# Swapping residues in a nanobody against lumazine synthase

The target is 6,7-dimethyl-8-ribityllumazine synthase, from Bacteria candidate phyla.

Target sequence: MTQIPNKSKVSTFDASGWKIGIVVAQFNSNITKQLLKNVLQRAKDYKINRSDIEVIHVAGSVEIPLLLQTMAKKGTYDALVALGCVVKGETAHFDYVCKYATEGILRVQLDHCMPIAFGVLMCDNFDQAESRTHLSGEHLDAVLHQAKATKSLK

Starting nanobody, numbered sequentially like the target: QVQLQESGGGTVQPGGSLKLSCSAAPELDLGEYTMGWFRQAPGQEREFVAGIFSVDSATYYADSVKGRFTISRDNAMNAVYLQMNSVKAEDTAVYYCAAKENDTSSTDPSSFDYWGQGTQVTVSS

The predicted pose of the binder on its target:
């Protein structure tokens, strides 16, 4: 199958009172600022108050997991969002950065039972990254629905 | 060494208006920061007045000033403002501009990284 069905519209629900933590990598800031803007805009559709969203900036994608763990340990967030952008370079560092971030974020999510949106773009070049900035809204959709499902099982 | 500079303080009659300004050197782009105004009356702790987030410029206020004060920013002028309307005697204080690198809603002074030296506002008849 070479065509993805139109699924840009995910049902929202009333998430007023939910607290969201966002960790944003500063590396590739032109891209990550757009990721963040898209998440903040989409959160309005769930009625999440801007004052209940906390944004913390870190240097790069490898610094994301420790901040997420710190937030998860506070126990005050209903969901977390990781936003970053890693672009393939001339060295092997791309693979290590992606692996470090991916495994670190997954570990935090599972160890703390904290829903975390994986919004770290891992792209071949900047044009690809720019074309994918809209995905962060979909990542928010996924994590909020995951959090809702998780809450229903308690 | 980052310096925020407040201006516009002075004496104003009760019920009057005053506009405070906060600026910085060009190398500190205030549009990249969550900005806040704080105030401190003699013998009291520094208290939050108003804030404006960096990314979306959403604003938030202390209950004591809501509806009377308005925070705004002008990125072209690299400035942040506090419009004070319907001032009361209890608004008398030194007003501080502050900046933080994170877009959190905390109003605790310790969450702000950079501070100005303050400007005096005196409400008196």
């Amino acid at each position: 199958m070479t065509q993805i069905p139109n699924k840009s519209k995910v049902s929202t629900f009333d998430a007023s009172g939910w607290k969201i933590g966002i960790v944003v990598a500063q590396f590739n800031s032109n891209i990550t600022k757009q990721l963040l803007k898209n998440v903040l805009q989409r959160a309005k559709d769930y009625k999440i108050n801007r004052s209940d969203i906390e944004v913390i900036h870190v240097a790069g994608s490898v610094e994301i997991p420790l901040l997420l763990q710190t937030m998860a340990k506070k126990g005050t967030y209903d969901a977390l969002v990781a936003l970053g952008c890693v672009v393939k370079g001339e060295t092997a560092h791309f693979d290590y950065v992606c692996k470090y971030a991916t495994e670190g974020i997954l570990r935090v999510q599972l160890d703390h039972c904290m829903p975390i949106a994986f919004g770290v773009l891992m792209c071949d070049n900047f044009d690809q990254a720019e074309s994918r900035t809209h995905l962060s809204g979909e990542h928010l959709d996924a994590v909020l629905h995951q959090a809702k499902a998780t809450k229903s099982l308690k | 060494q980052v310096q925020l500079q407040e201006s516009g303080g002075g004496t104003v009659q009760p019920g009057g208006s005053l506009k405070l300004s906060c600026s910085a050197a060009p190398e500190l782009d205030l549009g990249e920061y969550t900005m806040g105004w704080f105030r401190q009356a003699p013998g009291q702790e520094r208290e939050f007045v108003a804030g404006i987030f960096s990314v979306d410029s959403a604003t938030y206020y202390a209950d004591s000033v809501k509806g009377r004060f308005t925070i705004s920013r002008d990125n072209a002028m690299n400035a942040v403002y506090l419009q004070m309307n319907s001032v009361k005697a209890e608004d008398t204080a030194v007003y501080y501009c502050a900046a933080k690198e994170n877009d959190t809603s905390s109003t605790d002074p310790s969450s702000f990284d950079y501070w100005g030296q303050g400007t005096q506002v005196t409400v008196s008849s």

Every structure and binding outcome here is computed, and none has been measured.

## Round 1: N102F and T104D

Q: What happens when CDR3 takes N102F and T104D together?

A: Predicted binding is greatly improved, and both swaps carry forward. Asn102 lay against the target's Ile56 and hydrogen-bonded to its His57 backbone, whereas Phe102 rests on target Gln26, Lys33 and His57. Thr104 leaned on target Glu54, while Asp104 only grazes target residues 55 to 57.

The pose shifts too. The binder's Ser105 now bonds to the backbone of target Val55, although salt bridges to target Lys33 and Arg50 are lost. With so much moving, neither swap can take the credit alone.

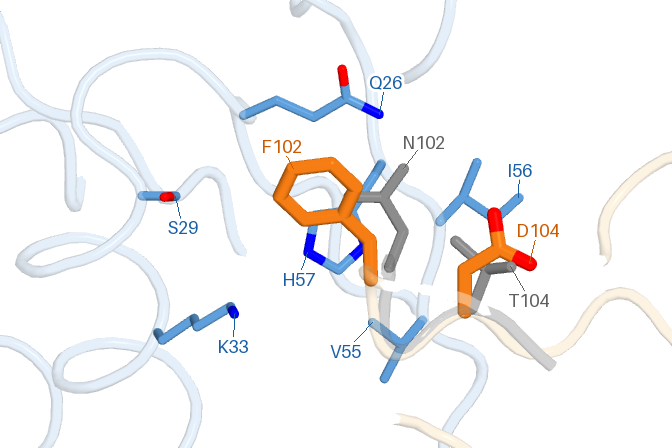
N102F and T104D near target Gln26, Lys33 and His57, with the old binder laid onto the new pose, old side chains gray, new ones orange and target residues blue. In every panel, a dashed line is a polar contact in that particular model; some don't hold up in repeat predictions, and the text doesn't count them.

## Round 2: S105T

Q: What does S105T do by adding a methyl group in CDR3?

A: It is expected to enhance affinity, and it joins the best design so far. Like serine, Thr105 sits against target Glu54 and hydrogen-bonds to the backbone of target Val55. The contacts show no gain, but threonine's branched side chain favors an extended backbone, which may steady the pairing with this target strand.

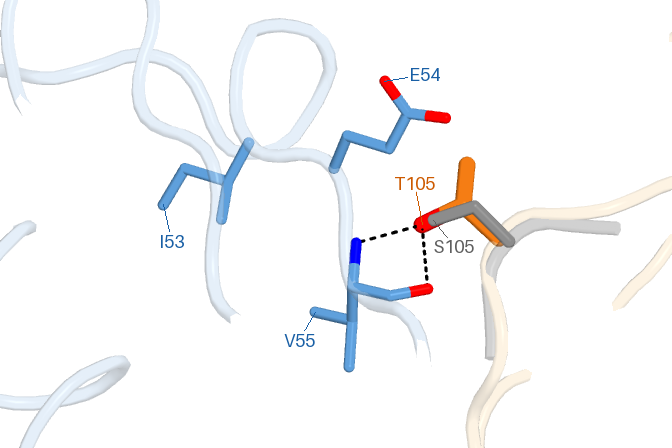
S105T beside target Ile53, Glu54 and Val55.

## Round 3: F53L

Q: How does F53L fare in CDR2?

A: It comes out far behind in the prediction. The binder's Phe53 lies against target Arg50, but with leucine there is no reliable pose. A flat ring can stack on arginine's guanidinium group, and leucine may be a poor substitute.

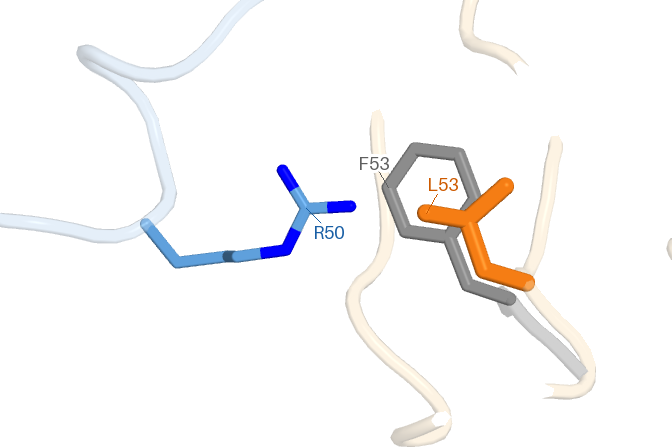
F53L next to target Arg50.

## Round 4: F53R

Q: What if the same position takes a charge, with F53R?

A: Predicted binding is sharply reduced, again without a dependable pose. The swap removes the ring and would put a positive charge near target Arg50, so repulsion may add to the cost.

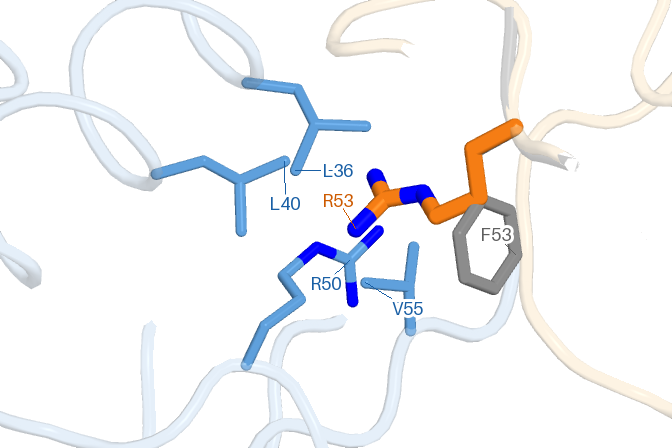
F53R laid onto the earlier design's pose, with target Leu36, Leu40, Arg50 and Val55.

## Round 5: D103Q

Q: How does CDR3 respond to the longer, neutral side chain of D103Q?

A: The swap is predicted to weaken binding greatly. Asp103 only brushes target Leu36, Val55 and His57, while Gln103 bonds through its backbone to that histidine. However, the binder's Phe102 loses target Lys33 and its Thr105 loses target Glu54. Despite gains elsewhere, the loop may sit less well without aspartate.

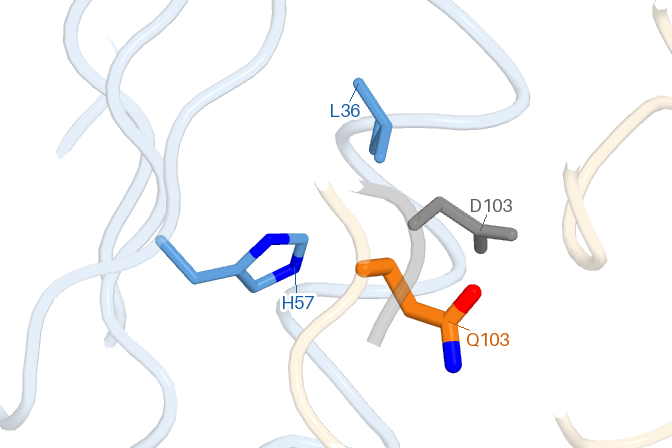
D103Q near target Leu36 and His57.

## Round 6: D103T and D104E

Q: What comes of pairing D103T with D104E in CDR3?

A: The pair falls far behind in the prediction. Thr103 gains packing and hydrogen bonds at target His57. But Asp104, which in the best design so far nestles against target Ile56 and His57 and bonds to the histidine's side chain and backbone, becomes a glutamate that hardly reaches target Val55. The binder's Thr105 also loses its backbone pairing. Glutamate may be too long here, though the two effects cannot be separated.

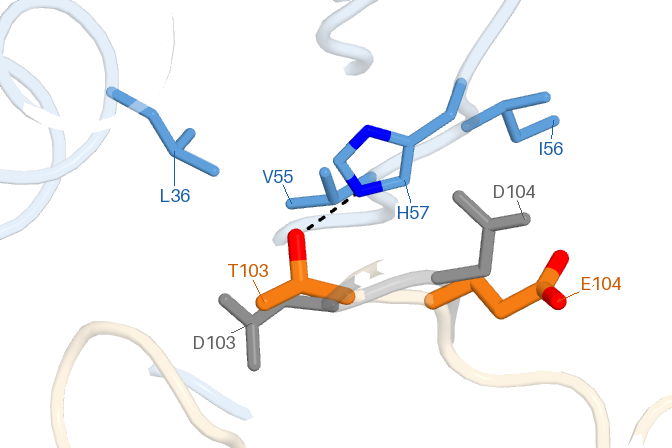
D103T and D104E with target Val55, Ile56 and His57.

## Round 7: A58W

Q: What does the bulk of A58W do in CDR2?

A: Predicted binding is essentially unchanged, so alanine stays. Ala58 touches target Arg50, and Trp58 reaches Ser51 of the target as well. There seems to be room for a large ring here, but little reward for it.

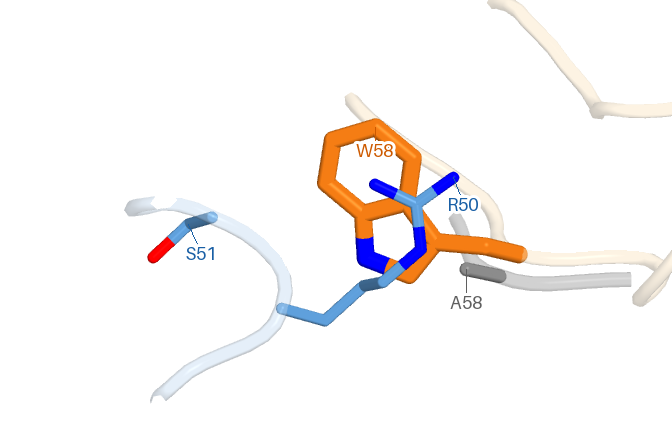
A58W beside target Arg50 and Ser51.

## Round 8: T105I

Q: What follows when T105I replaces a hydroxyl with hydrocarbon?

A: It is expected to reduce affinity substantially. Ile105 loses threonine's packing on target Glu54 and its hydrogen bonds to target Val55, which it now just skims. Isoleucine is branched too, so branching alone seems insufficient without a small, polar side chain.

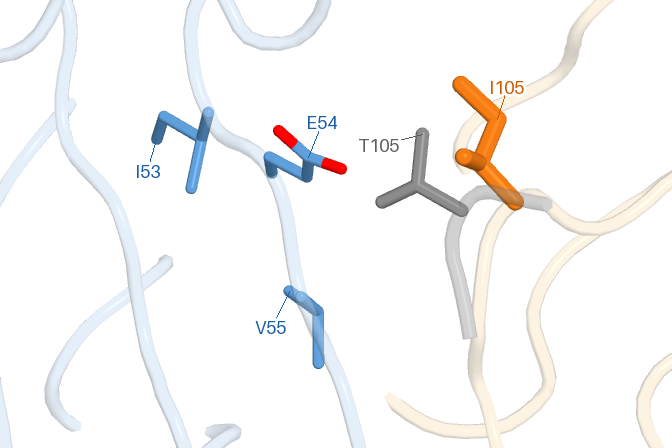
T105I alongside target Ile53, Glu54 and Val55.

## Round 9: T105N

Q: And what about an amide there, with T105N?

A: This comes out behind in the prediction. Asn105 keeps threonine's contacts with target Glu54 and Val55, so they don't explain the drop, though the binder's own Val55 slips off target Lys37. Across the four residues tried, polarity appears to preserve the hydrogen bonds, and threonine's shape may fit best.

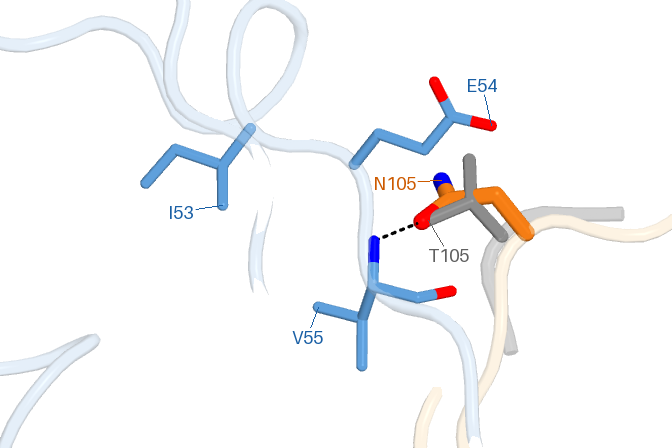
T105N with target Ile53, Glu54 and Val55.

## Round 10: V55Q

Q: How does V55Q, a polar swap in the binder's CDR2, turn out?

A: Predicted binding drops steeply. The binder's valine presses against Leu36 and Lys37 on a target helix, and glutamine trades that for a hydrogen bond to the backbone of target Lys33. Leucine and the hydrocarbon stem of lysine form a greasy patch, which probably prefers a nonpolar partner.

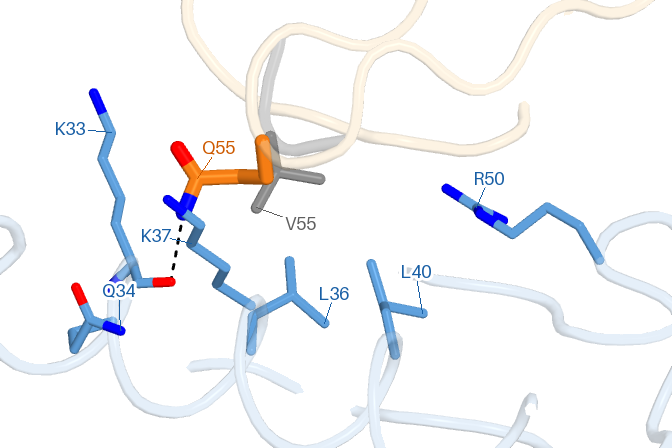
V55Q facing target Lys33, Leu36 and Lys37.

## Round 11: F53Y

Q: What does F53Y change by adding a hydroxyl to the CDR2 ring?

A: The prediction stays about level, and phenylalanine is retained. Tyr53 rests on target Arg50 just as Phe53 does. This suggests that the ring is what counts, with the hydroxyl tolerated.

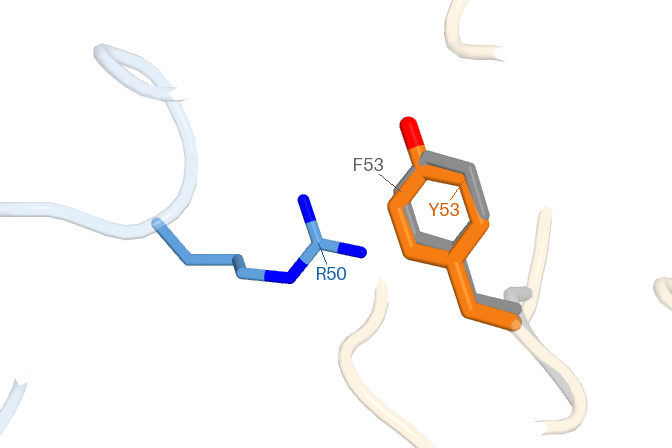
F53Y against target Arg50.

## Round 12: F53L and D104R

Q: What happens when F53L in CDR2 is combined with D104R in CDR3?

A: Together they are predicted to weaken binding severely, and no trustworthy pose emerges. The binder gives up both its ring on target Arg50 and the aspartate that bonds to target His57. Since F53L alone already has this effect, little can be learned about Arg104.

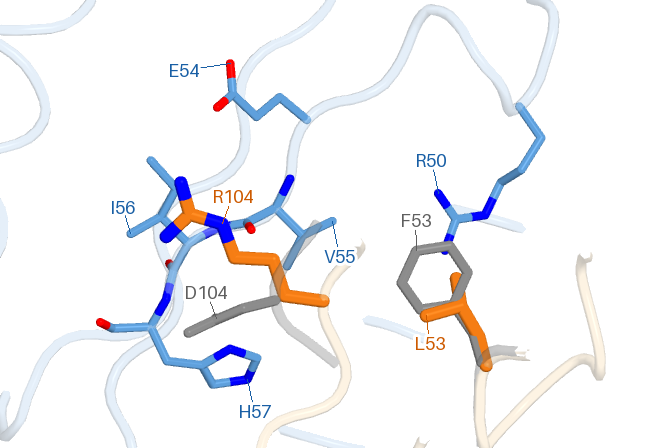
F53L and D104R laid onto the earlier design's pose, with target Arg50, Ile56 and His57.

## Round 13: D56N

Q: How does D56N, which removes a charge from CDR2, play out?

A: A large loss of affinity is expected. The binder's Asp56 forms a salt bridge with target Arg50, and the asparagine variant cannot be placed with confidence. The two side chains are nearly the same size, which points to the negative charge as the important feature.

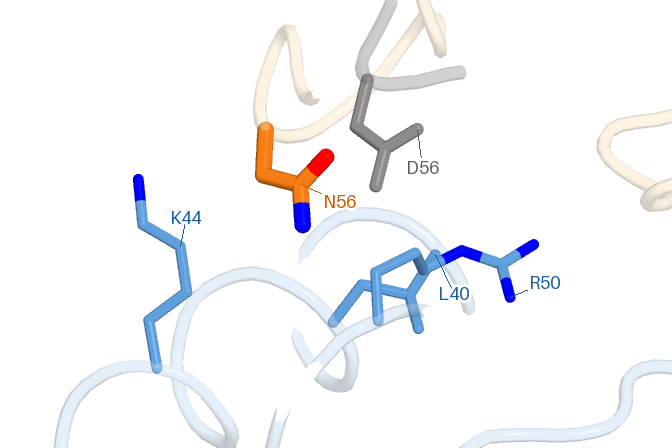
D56N near target Leu40, Lys44 and Arg50.

## Round 14: D103Y

Q: What does an aromatic ring do in CDR3, with D103Y?

A: Predicted binding is reduced. Where Asp103 makes only glancing contact, Tyr103 packs against target Val24, Lys33 and Leu36 and hydrogen-bonds to target Thr32. Yet, as with glutamine, the binder's Phe102 and Thr105 lose their hold on target Lys33 and Glu54, respectively. The new contacts may come at the expense of the loop's overall fit.

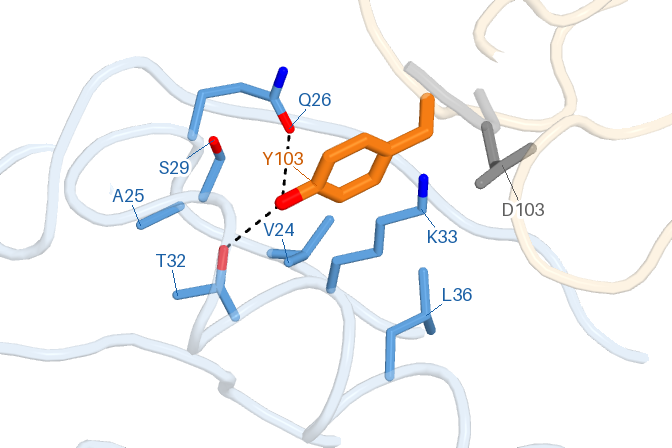
D103Y among target Val24, Thr32, Lys33 and Leu36.

## Round 15: V55A and D56I

Q: How do the neighboring CDR2 swaps V55A and D56I fare?

A: They finish far behind in the prediction, with no convincing pose. Alanine shortens the side chain that covered target Leu36 and Lys37, and isoleucine cannot form the salt bridge to target Arg50. Either loss could be responsible.

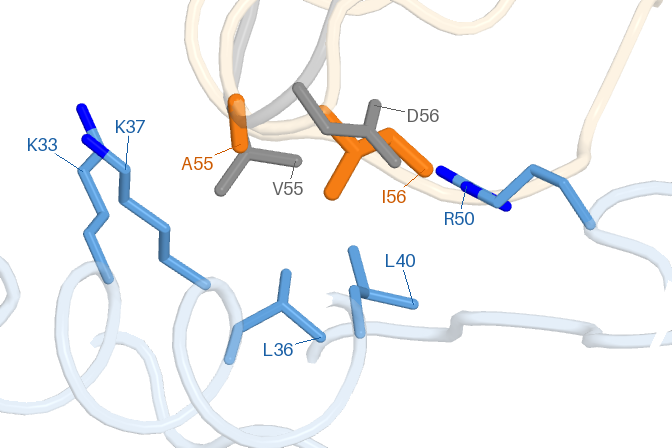
V55A and D56I laid onto the earlier design's pose, with target Leu36, Lys37 and Arg50.

## Round 16: F53M

Q: What about a flexible side chain in CDR2, with F53M?

A: It is predicted to weaken binding, though less than leucine or arginine. Met53 touches target Val55 instead of Arg50, where phenylalanine sat. Flexibility may help it find another resting place, but only the aromatic residues tried here keep predicted binding at its level.

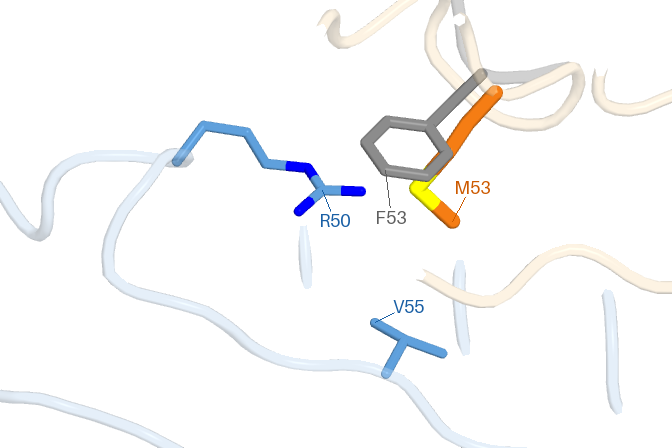
F53M with target Arg50 and Val55.

## Round 17: E101K

Q: What does the charge reversal E101K do in CDR3?

A: Predicted binding is improved, and the swap is kept. Glu101 scarcely touches target Lys33, and Lys101 has no lasting contact with the target. Elsewhere, the binder's Ser54 gains a hydrogen bond to Lys33 and its Val55 extends onto target Lys33 and Leu40, while its Phe102 leaves Lys33. The benefit may be indirect, with that target lysine released to meet CDR2.

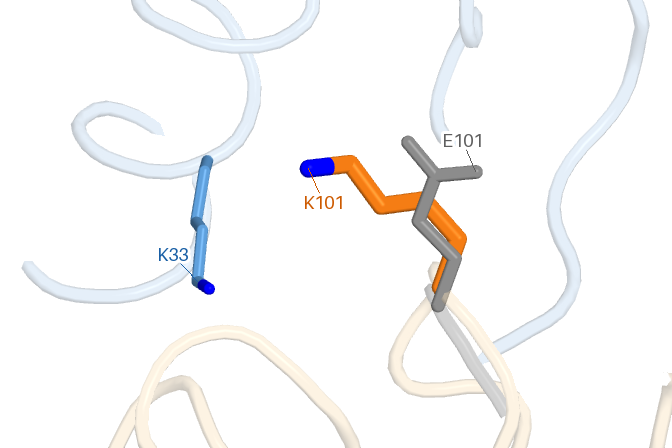
E101K and target Lys33.

## The resulting design

The best design overall carries E101K, N102F, T104D and S105T. It comes out far ahead of the start in the prediction, with a confidently modelled interface.

Final sequence: QVQLQESGGGTVQPGGSLKLSCSAAPELDLGEYTMGWFRQAPGQEREFVAGIFSVDSATYYADSVKGRFTISRDNAMNAVYLQMNSVKAEDTAVYYCAAKKFDDTSTDPSSFDYWGQGTQVTVSS

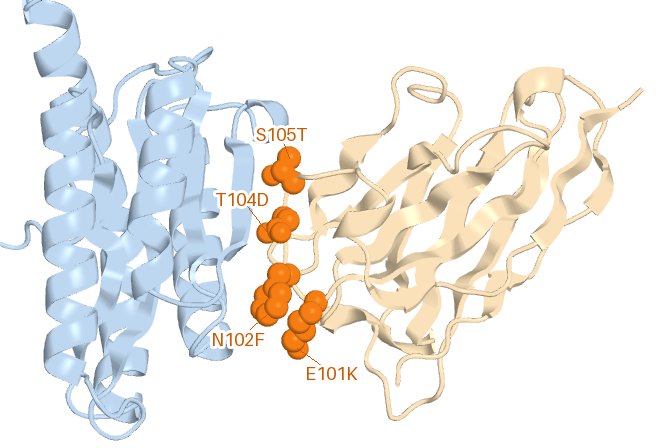
The whole final complex, with the target pale blue, the binder pale orange and side chains that differ from the start as orange spheres.

## What this target wants from a binder

In CDR2, the predictions favor surrounding target Arg50 with an aromatic ring at binder position 53, either phenylalanine or tyrosine, and a negative aspartate at 56. Binder position 55 suits a nonpolar valine against the target helix bearing Lys33, Leu36, Lys37 and Leu40, with the binder's Ser54 bonding to Lys33.

In CDR3, they favor a small, polar threonine at 105, paired with the backbone of target Val55. The binder's Phe102 and Asp104 flank target His57, although their benefit is only shown jointly. Aspartate is preferred at binder position 103 despite its light contact, and lysine beats glutamate at 101.

The predictions argue against removing the binder's ring at 53 or charge at 56, putting glutamine at 55, or enlarging 105. Extra contact is not enough by itself: Trp58 and Tyr103 both touch more of the target, and neither improves predicted binding.